# Single-residue edits to a nanobody against an Actinoplanes anti-sigma factor antagonist

The surface covered by the binder is formed by helices and the loops that join them, with a strand at its edge. Prolines, leucines and aromatic side chains give it greasy patches, and arginines and acidic residues lie among them. It belongs to an anti-sigma factor antagonist from Actinoplanes, possibly a single domain of that protein. The binder is a nanobody. Everything reported here, structures and outcomes alike, was computed by modelling the complex and judging its interface; nothing was measured.

Target sequence: MTVIVTPPADLDTEVAELIRPALMEAAAEGLDVVVDLREVHIIDSAGLGLLVRAHQEAKQHGGRFALAAPSRFVLTVLHTMKLDGMFALYPDREAALFSVNCSG

Starting binder sequence: EVQLVESGGGLVQPGGSLRLSCAASGYTSGLLFMGWYRQAPGKGREFVAAITDSGITSYADSVKGRFTISRDNSKNTVYLQMNSLRAEDTAVYYCAATADDPDGRRYWGQGTQVTVSS

In silico complex, binder last:
Amino acid sequence: MTVIVTPPADLDTEVAELIRPALMEAAAEGLDVVVDLREVHIIDSAGLGLLVRAHQEAKQHGGRFALAAPSRFVLTVLHTMKLDGMFALYPDREAALFSVNCSG
Amino acid sequence: EVQLVESGGGLVQPGGSLRLSCAASGYTSGLLFMGWYRQAPGKGREFVAAITDSGITSYADSVKGRFTISRDNSKNTVYLQMNSLRAEDTAVYYCAATADDPDGRRYWGQGTQVTVSS
């Protein structure tokens, strides 16, 4: 089962806390998680920290974790922080779902 | 405007290999992702592989370990090396690119046929 989490705006402290319960619950249950970044242009340290924690939590419980539709800014942040190899990155949620949901 | 032209498709036996190429022309300095989708007759379009301009790759599980995507930014060209081909890989393969703009504009090639048959 795959859970799609779609932050409604730039992933700052407030948006991160808004999505944290759903995101961390799915990761802790070992579900496959797609974070659809289509509405996110900018991410700050709180948002990035949440994504790193959720990724680690999902991995610990056997779930997959993917980011869909990252902006140029988000990709630059990941590269600058040397995290660009950590996340599975897809151009959109459709692509991510084919890679997370193959088990059918 | 961006135009994508695929090449390298063809007929191959199971277990064989093909290499697809897709050259982008036009305004290409802002392409974040380049990649490949495929569509078999009577089926929906399926993601195959994508690569960012910094070289981060992603693959559908069905092709992982058999296909390798690569990208030459100096030529604005993306490649798909397809090894250990199977009959279920038979499809029209489409090149796709995602622009770096607020609208996230997606561009598609016309497709190249790959047929895996004895």

Residues are numbered sequentially along each chain, not by an antibody scheme.

In the starting model, the binder's Phe33 (CDR1) and Ala50 (CDR2) met the target's Pro91, and Phe33 also touched target Pro70, Leu89 and Tyr90. Binder residues Asp53 (CDR2) and Asp100 (CDR3) each formed a salt bridge with target Arg72. Framework residues Glu46 and Phe47 lay against target Phe98. Each step made one edit to the best design so far, called the parent.

## 1. Phe33 to Leu

The edit from Phe33 to Leu left the binder a much weaker binder, by prediction. In the parent, this CDR1 side chain lay against target Pro70, Leu89, Tyr90 and Pro91. The variant could not be placed reliably on the target, so its new contacts cannot be read. Leucine is greasy but smaller and not aromatic, which may have suited this proline- and tyrosine-lined patch less well. Phe33 stayed.

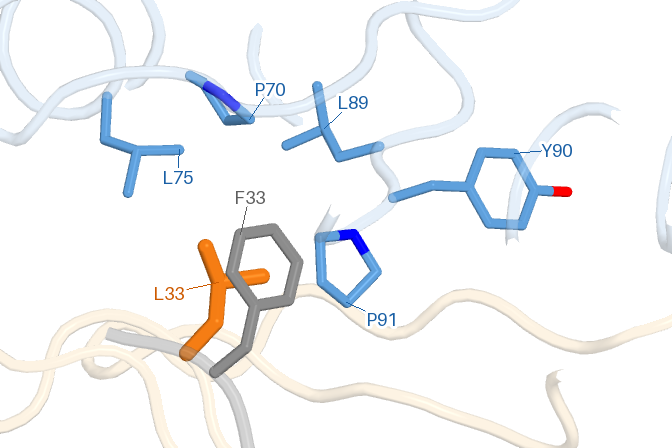
Close-up of Phe33 to Leu, with the old side chain in gray, the new one in orange and target residues Pro70, Leu75, Leu89, Tyr90 and Pro91 in blue. Dashes in these pictures mark polar contacts in a single prediction; the text goes by what most predictions agree on, which may be fewer bonds.

## 2. Ala50 to Leu

Following Ala50 to Leu, the binder was predicted to bind the target much more weakly. Ala50, in CDR2, is a small residue that touched target Pro91. Again the model gave no dependable placement for the variant. A likely reason is size: leucine is bulkier than alanine, and there may have been little room for it. The parent kept Ala50.

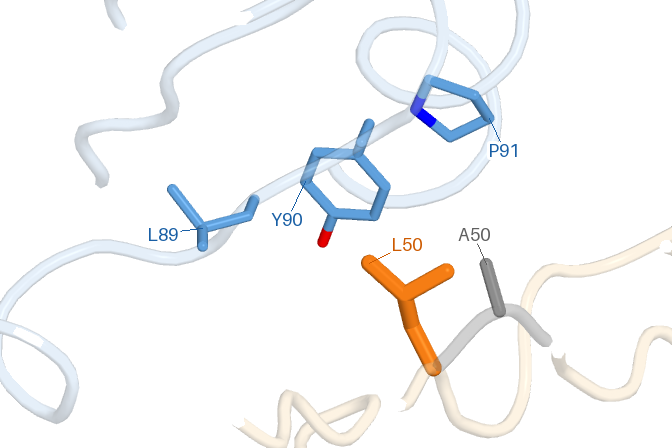
Close-up of Ala50 to Leu, with target residues Leu89, Tyr90 and Pro91.

## 3. Thr52 to Ser

The Thr52 to Ser variant was predicted to bind the target about as well as the parent. Thr52, in CDR2, had no lasting contact with the target, and Ser52 made only a marginal one with target Leu75. Elsewhere, binder Phe33 also reached Leu75, and binder Arg106 gained a salt bridge with target Glu94. With so little contact at position 52, a small effect is unsurprising. The edit was not carried forward.

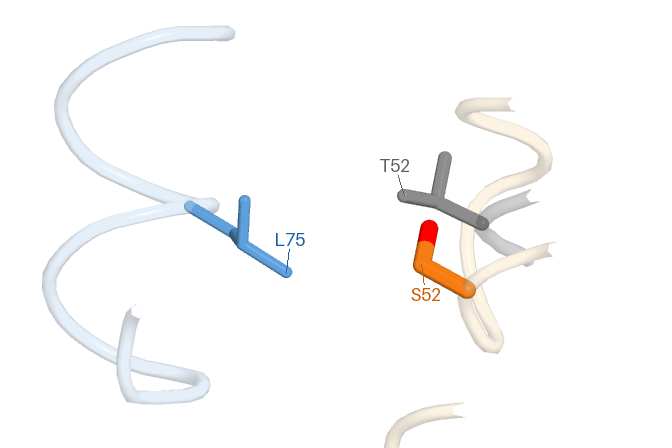
Close-up of Thr52 to Ser, with target residue Leu75.

## 4. Ile56 to Tyr

The edit from Ile56 to Tyr left the binder a stronger binder in the model. Ile56, in CDR2, had lain against target Asp84 and Leu89. Tyr56 kept the contact with Leu89, gave up the one with Asp84, and added a side-chain hydrogen bond to the backbone of target Phe87. Tyrosine probably helped by pairing a greasy ring with a polar hydroxyl, where isoleucine offered only grease. Tyr56 entered the parent.

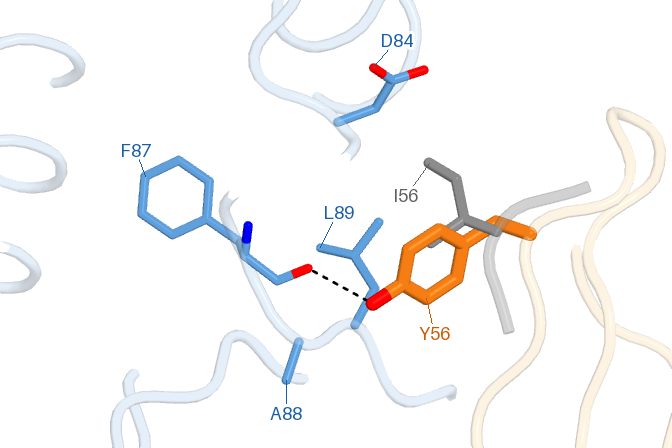
Close-up of Ile56 to Tyr, with target residues Asp84, Phe87, Ala88 and Leu89.

## 5. Asp53 to Glu

Following Asp53 to Glu, the binder was predicted to bind the target about as strongly as before. Asp53, in CDR2, formed a salt bridge with target Arg72, and Glu53 formed one too. Tyr56 also touched target Gly85, while binder Lys64 came near the like-charged target Arg64. The retained negative charge plausibly explains the similar result. Asp53 remained in the parent.

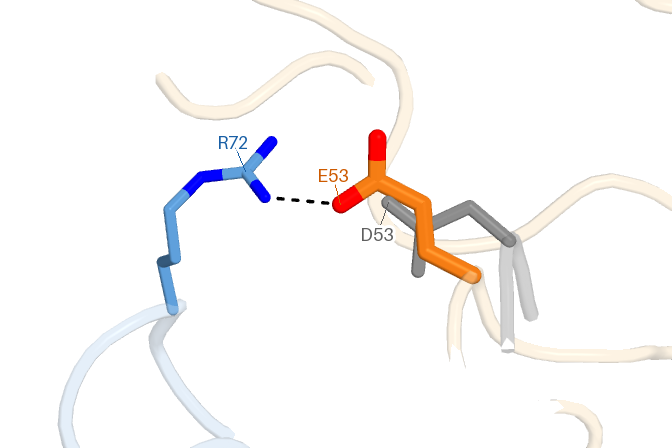
Close-up of Asp53 to Glu, with target residue Arg72.

## 6. Leu32 to Glu

The Leu32 to Glu variant was predicted to bind the target less well than the parent. Leu32, in CDR1, lay against target Ser71, Arg72 and Leu75. Glu32 lost Ser71 but kept the other two and gained a salt bridge with Arg72. That new charge pair did not bring a predicted gain, perhaps because a charged side chain is a poorer neighbor than leucine for the greasy Leu75. Leu32 was kept.

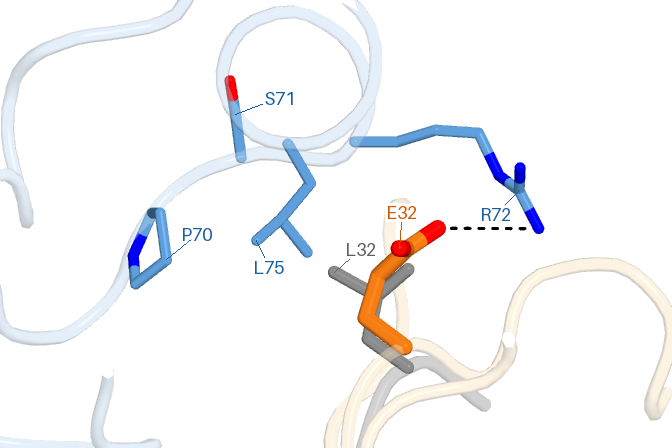
Close-up of Leu32 to Glu, with target residues Pro70, Ser71, Arg72 and Leu75.

## 7. Gly104 to Arg

The edit from Gly104 to Arg left the binder a stronger binder, according to the model. Gly104, in CDR3, had no lasting contact with the target. Arg104 formed side-chain hydrogen bonds to the backbone of target Leu37, Arg38, Val40 and Ala69, and lay against Arg38 and Ser71. Binder Leu32 lost its contact with target Leu75. The long, polar arginine probably helped by supplying hydrogen bonds that glycine, without a side chain, could not. Arg104 joined Tyr56 in the parent.

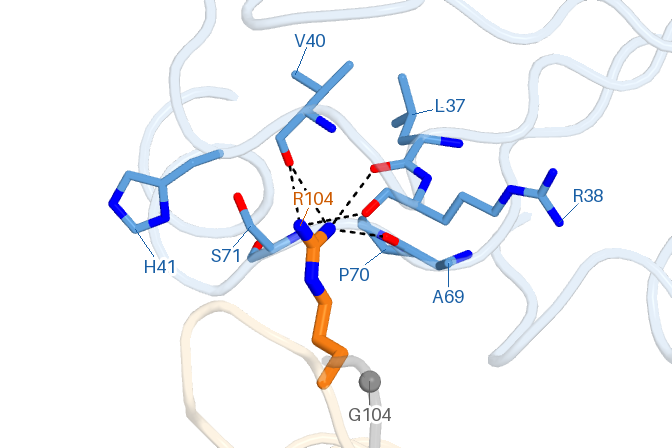
Close-up of Gly104 to Arg, with target residues Leu37, Arg38, Val40, His41, Ala69, Pro70 and Ser71.

## 8. Asp53 to Lys

Following Asp53 to Lys, the binder was predicted to bind the target much more weakly. The salt bridge between Asp53 and target Arg72 disappeared, and Lys53 found no lasting contact in its place. The edit put a positive charge where a negative one had faced an arginine, so repulsion is a reasonable explanation. The parent kept Asp53.

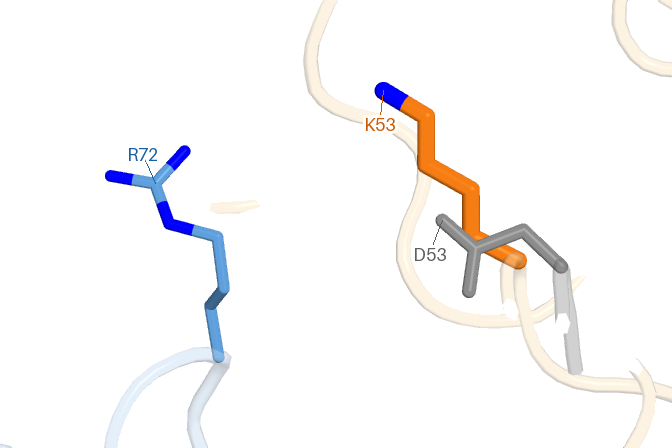
Close-up of Asp53 to Lys, with target residue Arg72.

## 9. Asp100 to Asn

The Asp100 to Asn variant was predicted to bind the target less well than the parent. Asp100, in CDR3, both touched target Arg72 and formed a salt bridge with it. Asn100 is similar in size but neutral, so it kept the touch and lost the salt bridge. Whether that loss accounts for the result cannot be settled from this edit alone. Asp100 was retained.

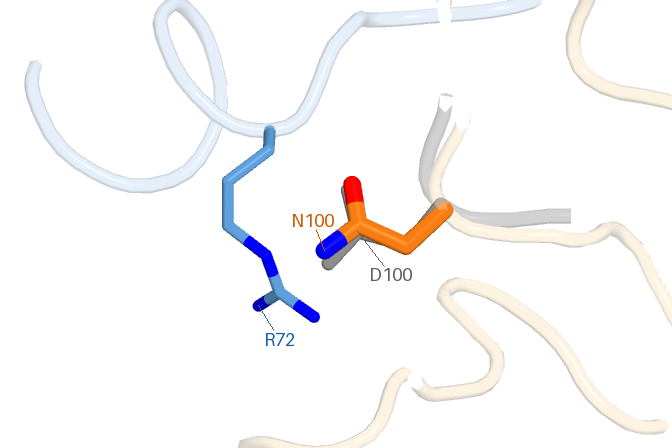
Close-up of Asp100 to Asn, with target residue Arg72.

## 10. Asp100 to Tyr

The edit from Asp100 to Tyr left the binder a weaker binder, by prediction. Tyr100 still lay against target Arg72, but without the salt bridge. Nearby contacts increased: binder Leu32 reached target Leu75, and binder Asp101 touched target Ser71 and His41. These additions did not bring a predicted gain, and the contacts do not show clearly why. Asp100 stayed in the parent.

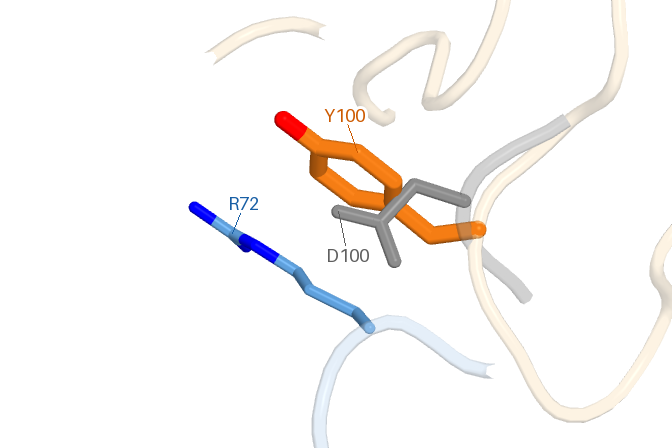
Close-up of Asp100 to Tyr, with target residue Arg72.

## 11. Asp53 to Asn

Following Asp53 to Asn, the binder was predicted to bind the target more weakly. Asn53 kept only a faint contact with target Arg72 in place of the salt bridge. Binder Leu32 gained target Leu75 and binder Asp61 gained target Ser99, while Arg104 lost its contact with target Arg38. The missing negative charge is the likeliest reason, since asparagine is close to aspartate in size. The edit was dropped.

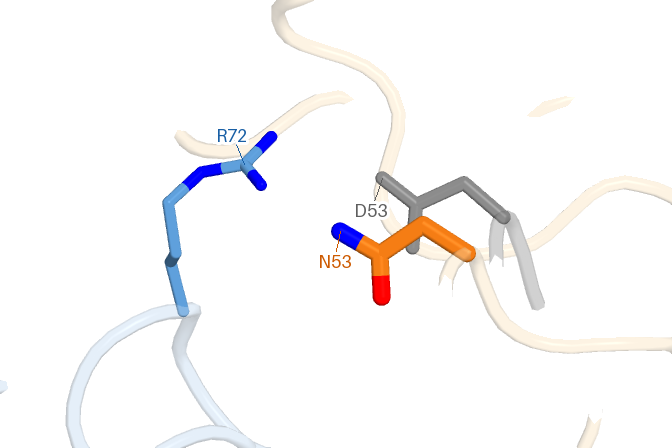
Close-up of Asp53 to Asn, with target residue Arg72.

## 12. Phe33 to Leu, on the current parent

The Phe33 to Leu variant, now built with Tyr56 and Arg104 present, was predicted to bind the target much less well than the parent. This time the contacts could be read: Leu33 kept target Pro91 but lost Pro70 and Tyr90. Leu32 gained target Leu75 and Tyr56 gained target Gly85. The smaller, non-aromatic side chain probably covered too little of the patch. Phe33 remained.

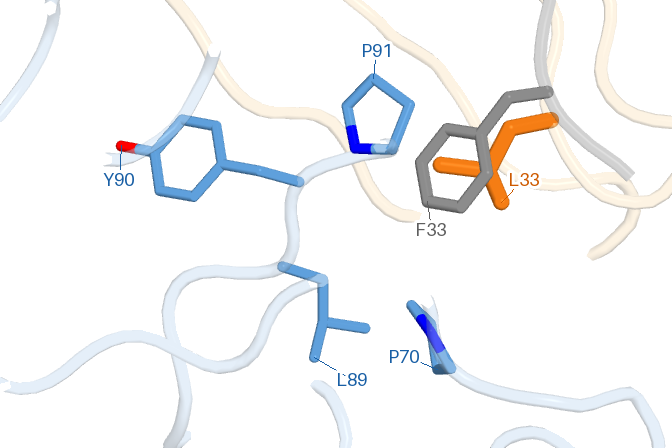
Close-up of Phe33 to Leu on the current parent, with target residues Pro70, Leu89, Tyr90 and Pro91.

## 13. Ser58 to Val

The edit from Ser58 to Val left the binder a stronger binder in the model. Ser58, in CDR2, had a side-chain hydrogen bond to the backbone of target Leu89 and lay against target Tyr90. Val58 lost the hydrogen bond and kept Tyr90. Binder Tyr37 gained target Ala95, and binder Asp61 gained a hydrogen bond to target Ser103. Valine's greasier side chain may suit the tyrosine better, though the other gains may also have contributed. Val58 entered the parent.

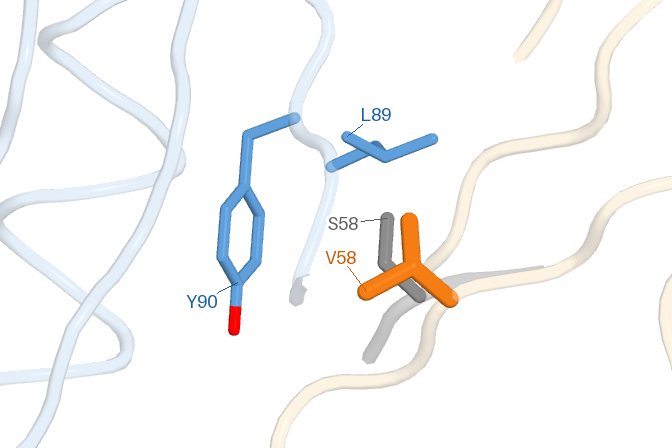
Close-up of Ser58 to Val, with target residues Leu89 and Tyr90.

## 14. Asp53 to Ser

Following Asp53 to Ser, the binder was predicted to bind the target much more weakly. Ser53, short and neutral, kept only a slight contact with target Arg72 and no salt bridge. Two hydrogen bonds also vanished: one from the backbone of binder Pro102 to target His41, and one from Arg104 to the backbone of target Arg38. Loss of the negative charge again offers the simplest reason. Asp53 was kept.

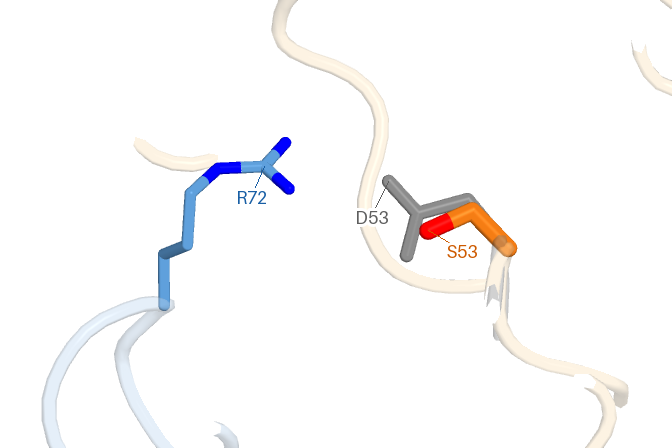
Close-up of Asp53 to Ser, with target residue Arg72.

## 15. Asp100 to Gly

The Asp100 to Gly variant was predicted to bind the target about as well as the parent. Gly100 had no lasting contact with the target, so both the touch and the salt bridge with Arg72 were gone. Leu32 gained target Leu75 and Asp101 gained target His41, while Phe33 lost Leu89 and the Pro102 backbone lost its hydrogen bond to His41. The salt bridge at position 100 therefore seems dispensable, and its loss alone does not explain the weaker predictions for Asn and Tyr. Asp100 stayed.

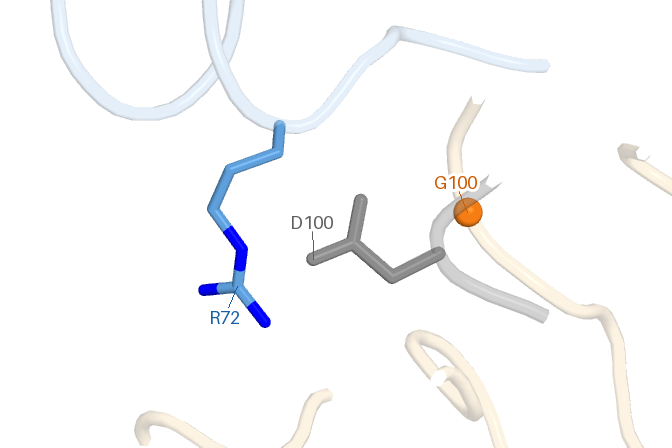
Close-up of Asp100 to Gly, with target residue Arg72.

## 16. Pro102 to Leu

The edit from Pro102 to Leu left the binder an equally good binder, by prediction. Pro102, in CDR3, lay against target His41 and formed a backbone hydrogen bond to it. Leu102 kept the contact but not the hydrogen bond, and Asp61 lost its hydrogen bond to target Ser103. A greasy side chain was present either way, which may be why little changed. Pro102 was retained.

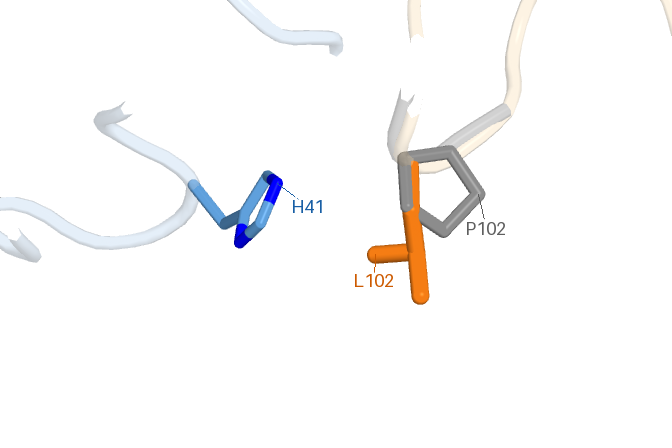
Close-up of Pro102 to Leu, with target residue His41.

## Final design

The best design was the parent from step 13, carrying Ile56 to Tyr, Gly104 to Arg and Ser58 to Val. It was predicted to bind far better than the starting binder, and its modelled interface was confident. Whether it binds in reality is unknown.

Final binder sequence: EVQLVESGGGLVQPGGSLRLSCAASGYTSGLLFMGWYRQAPGKGREFVAAITDSGYTVYADSVKGRFTISRDNSKNTVYLQMNSLRAEDTAVYYCAATADDPDRRRYWGQGTQVTVSS

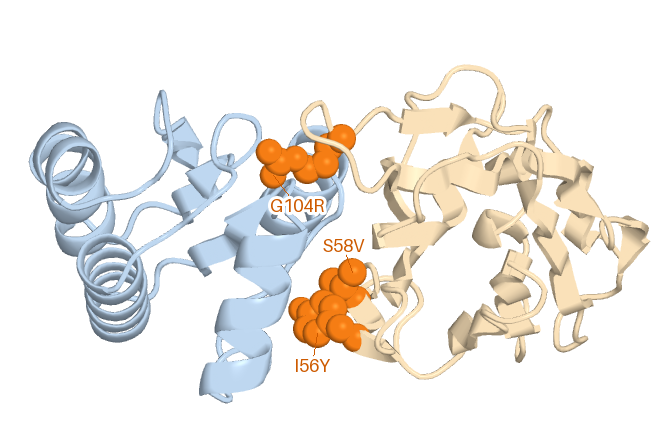
The whole final complex, with the target in pale blue, the binder in pale orange and the side chains that differ from the start as orange spheres.

## What this target wants from a binder

The predictions favor a large aromatic side chain at position 33, facing target Pro70, Leu89, Tyr90 and Pro91; leucine was much weaker in both parents. They favor a small residue at position 50, beside Pro91, though only leucine was tried against alanine there.

Position 53 calls for a negative charge opposite target Arg72. Aspartate and glutamate were predicted equal, neutral replacements were weaker, and lysine was much weaker. Position 100 faces the same arginine but does not follow the same rule: glycine matched aspartate, while asparagine and tyrosine were weaker, for reasons the contacts leave open.

Position 32 favors greasy leucine over glutamate, even though glutamate gained a salt bridge. At position 56, tyrosine's mix of ring and hydroxyl was preferred to isoleucine. At position 58, valine was preferred to serine against target Tyr90, despite a lost hydrogen bond. At position 104, a long arginine that can reach the backbone of the target's loops was preferred to glycine. Positions 52 and 102 tolerated the single change tried at each.

The predictions therefore advise against shrinking the aromatic at 33, adding bulk at 50, or removing or reversing the charge at 53. They also caution against counting contacts alone, since several edits gained some without any predicted benefit. Framework residues such as Phe47 and Arg45 also touch the target in the final model, but they were never varied, so their importance remains untested.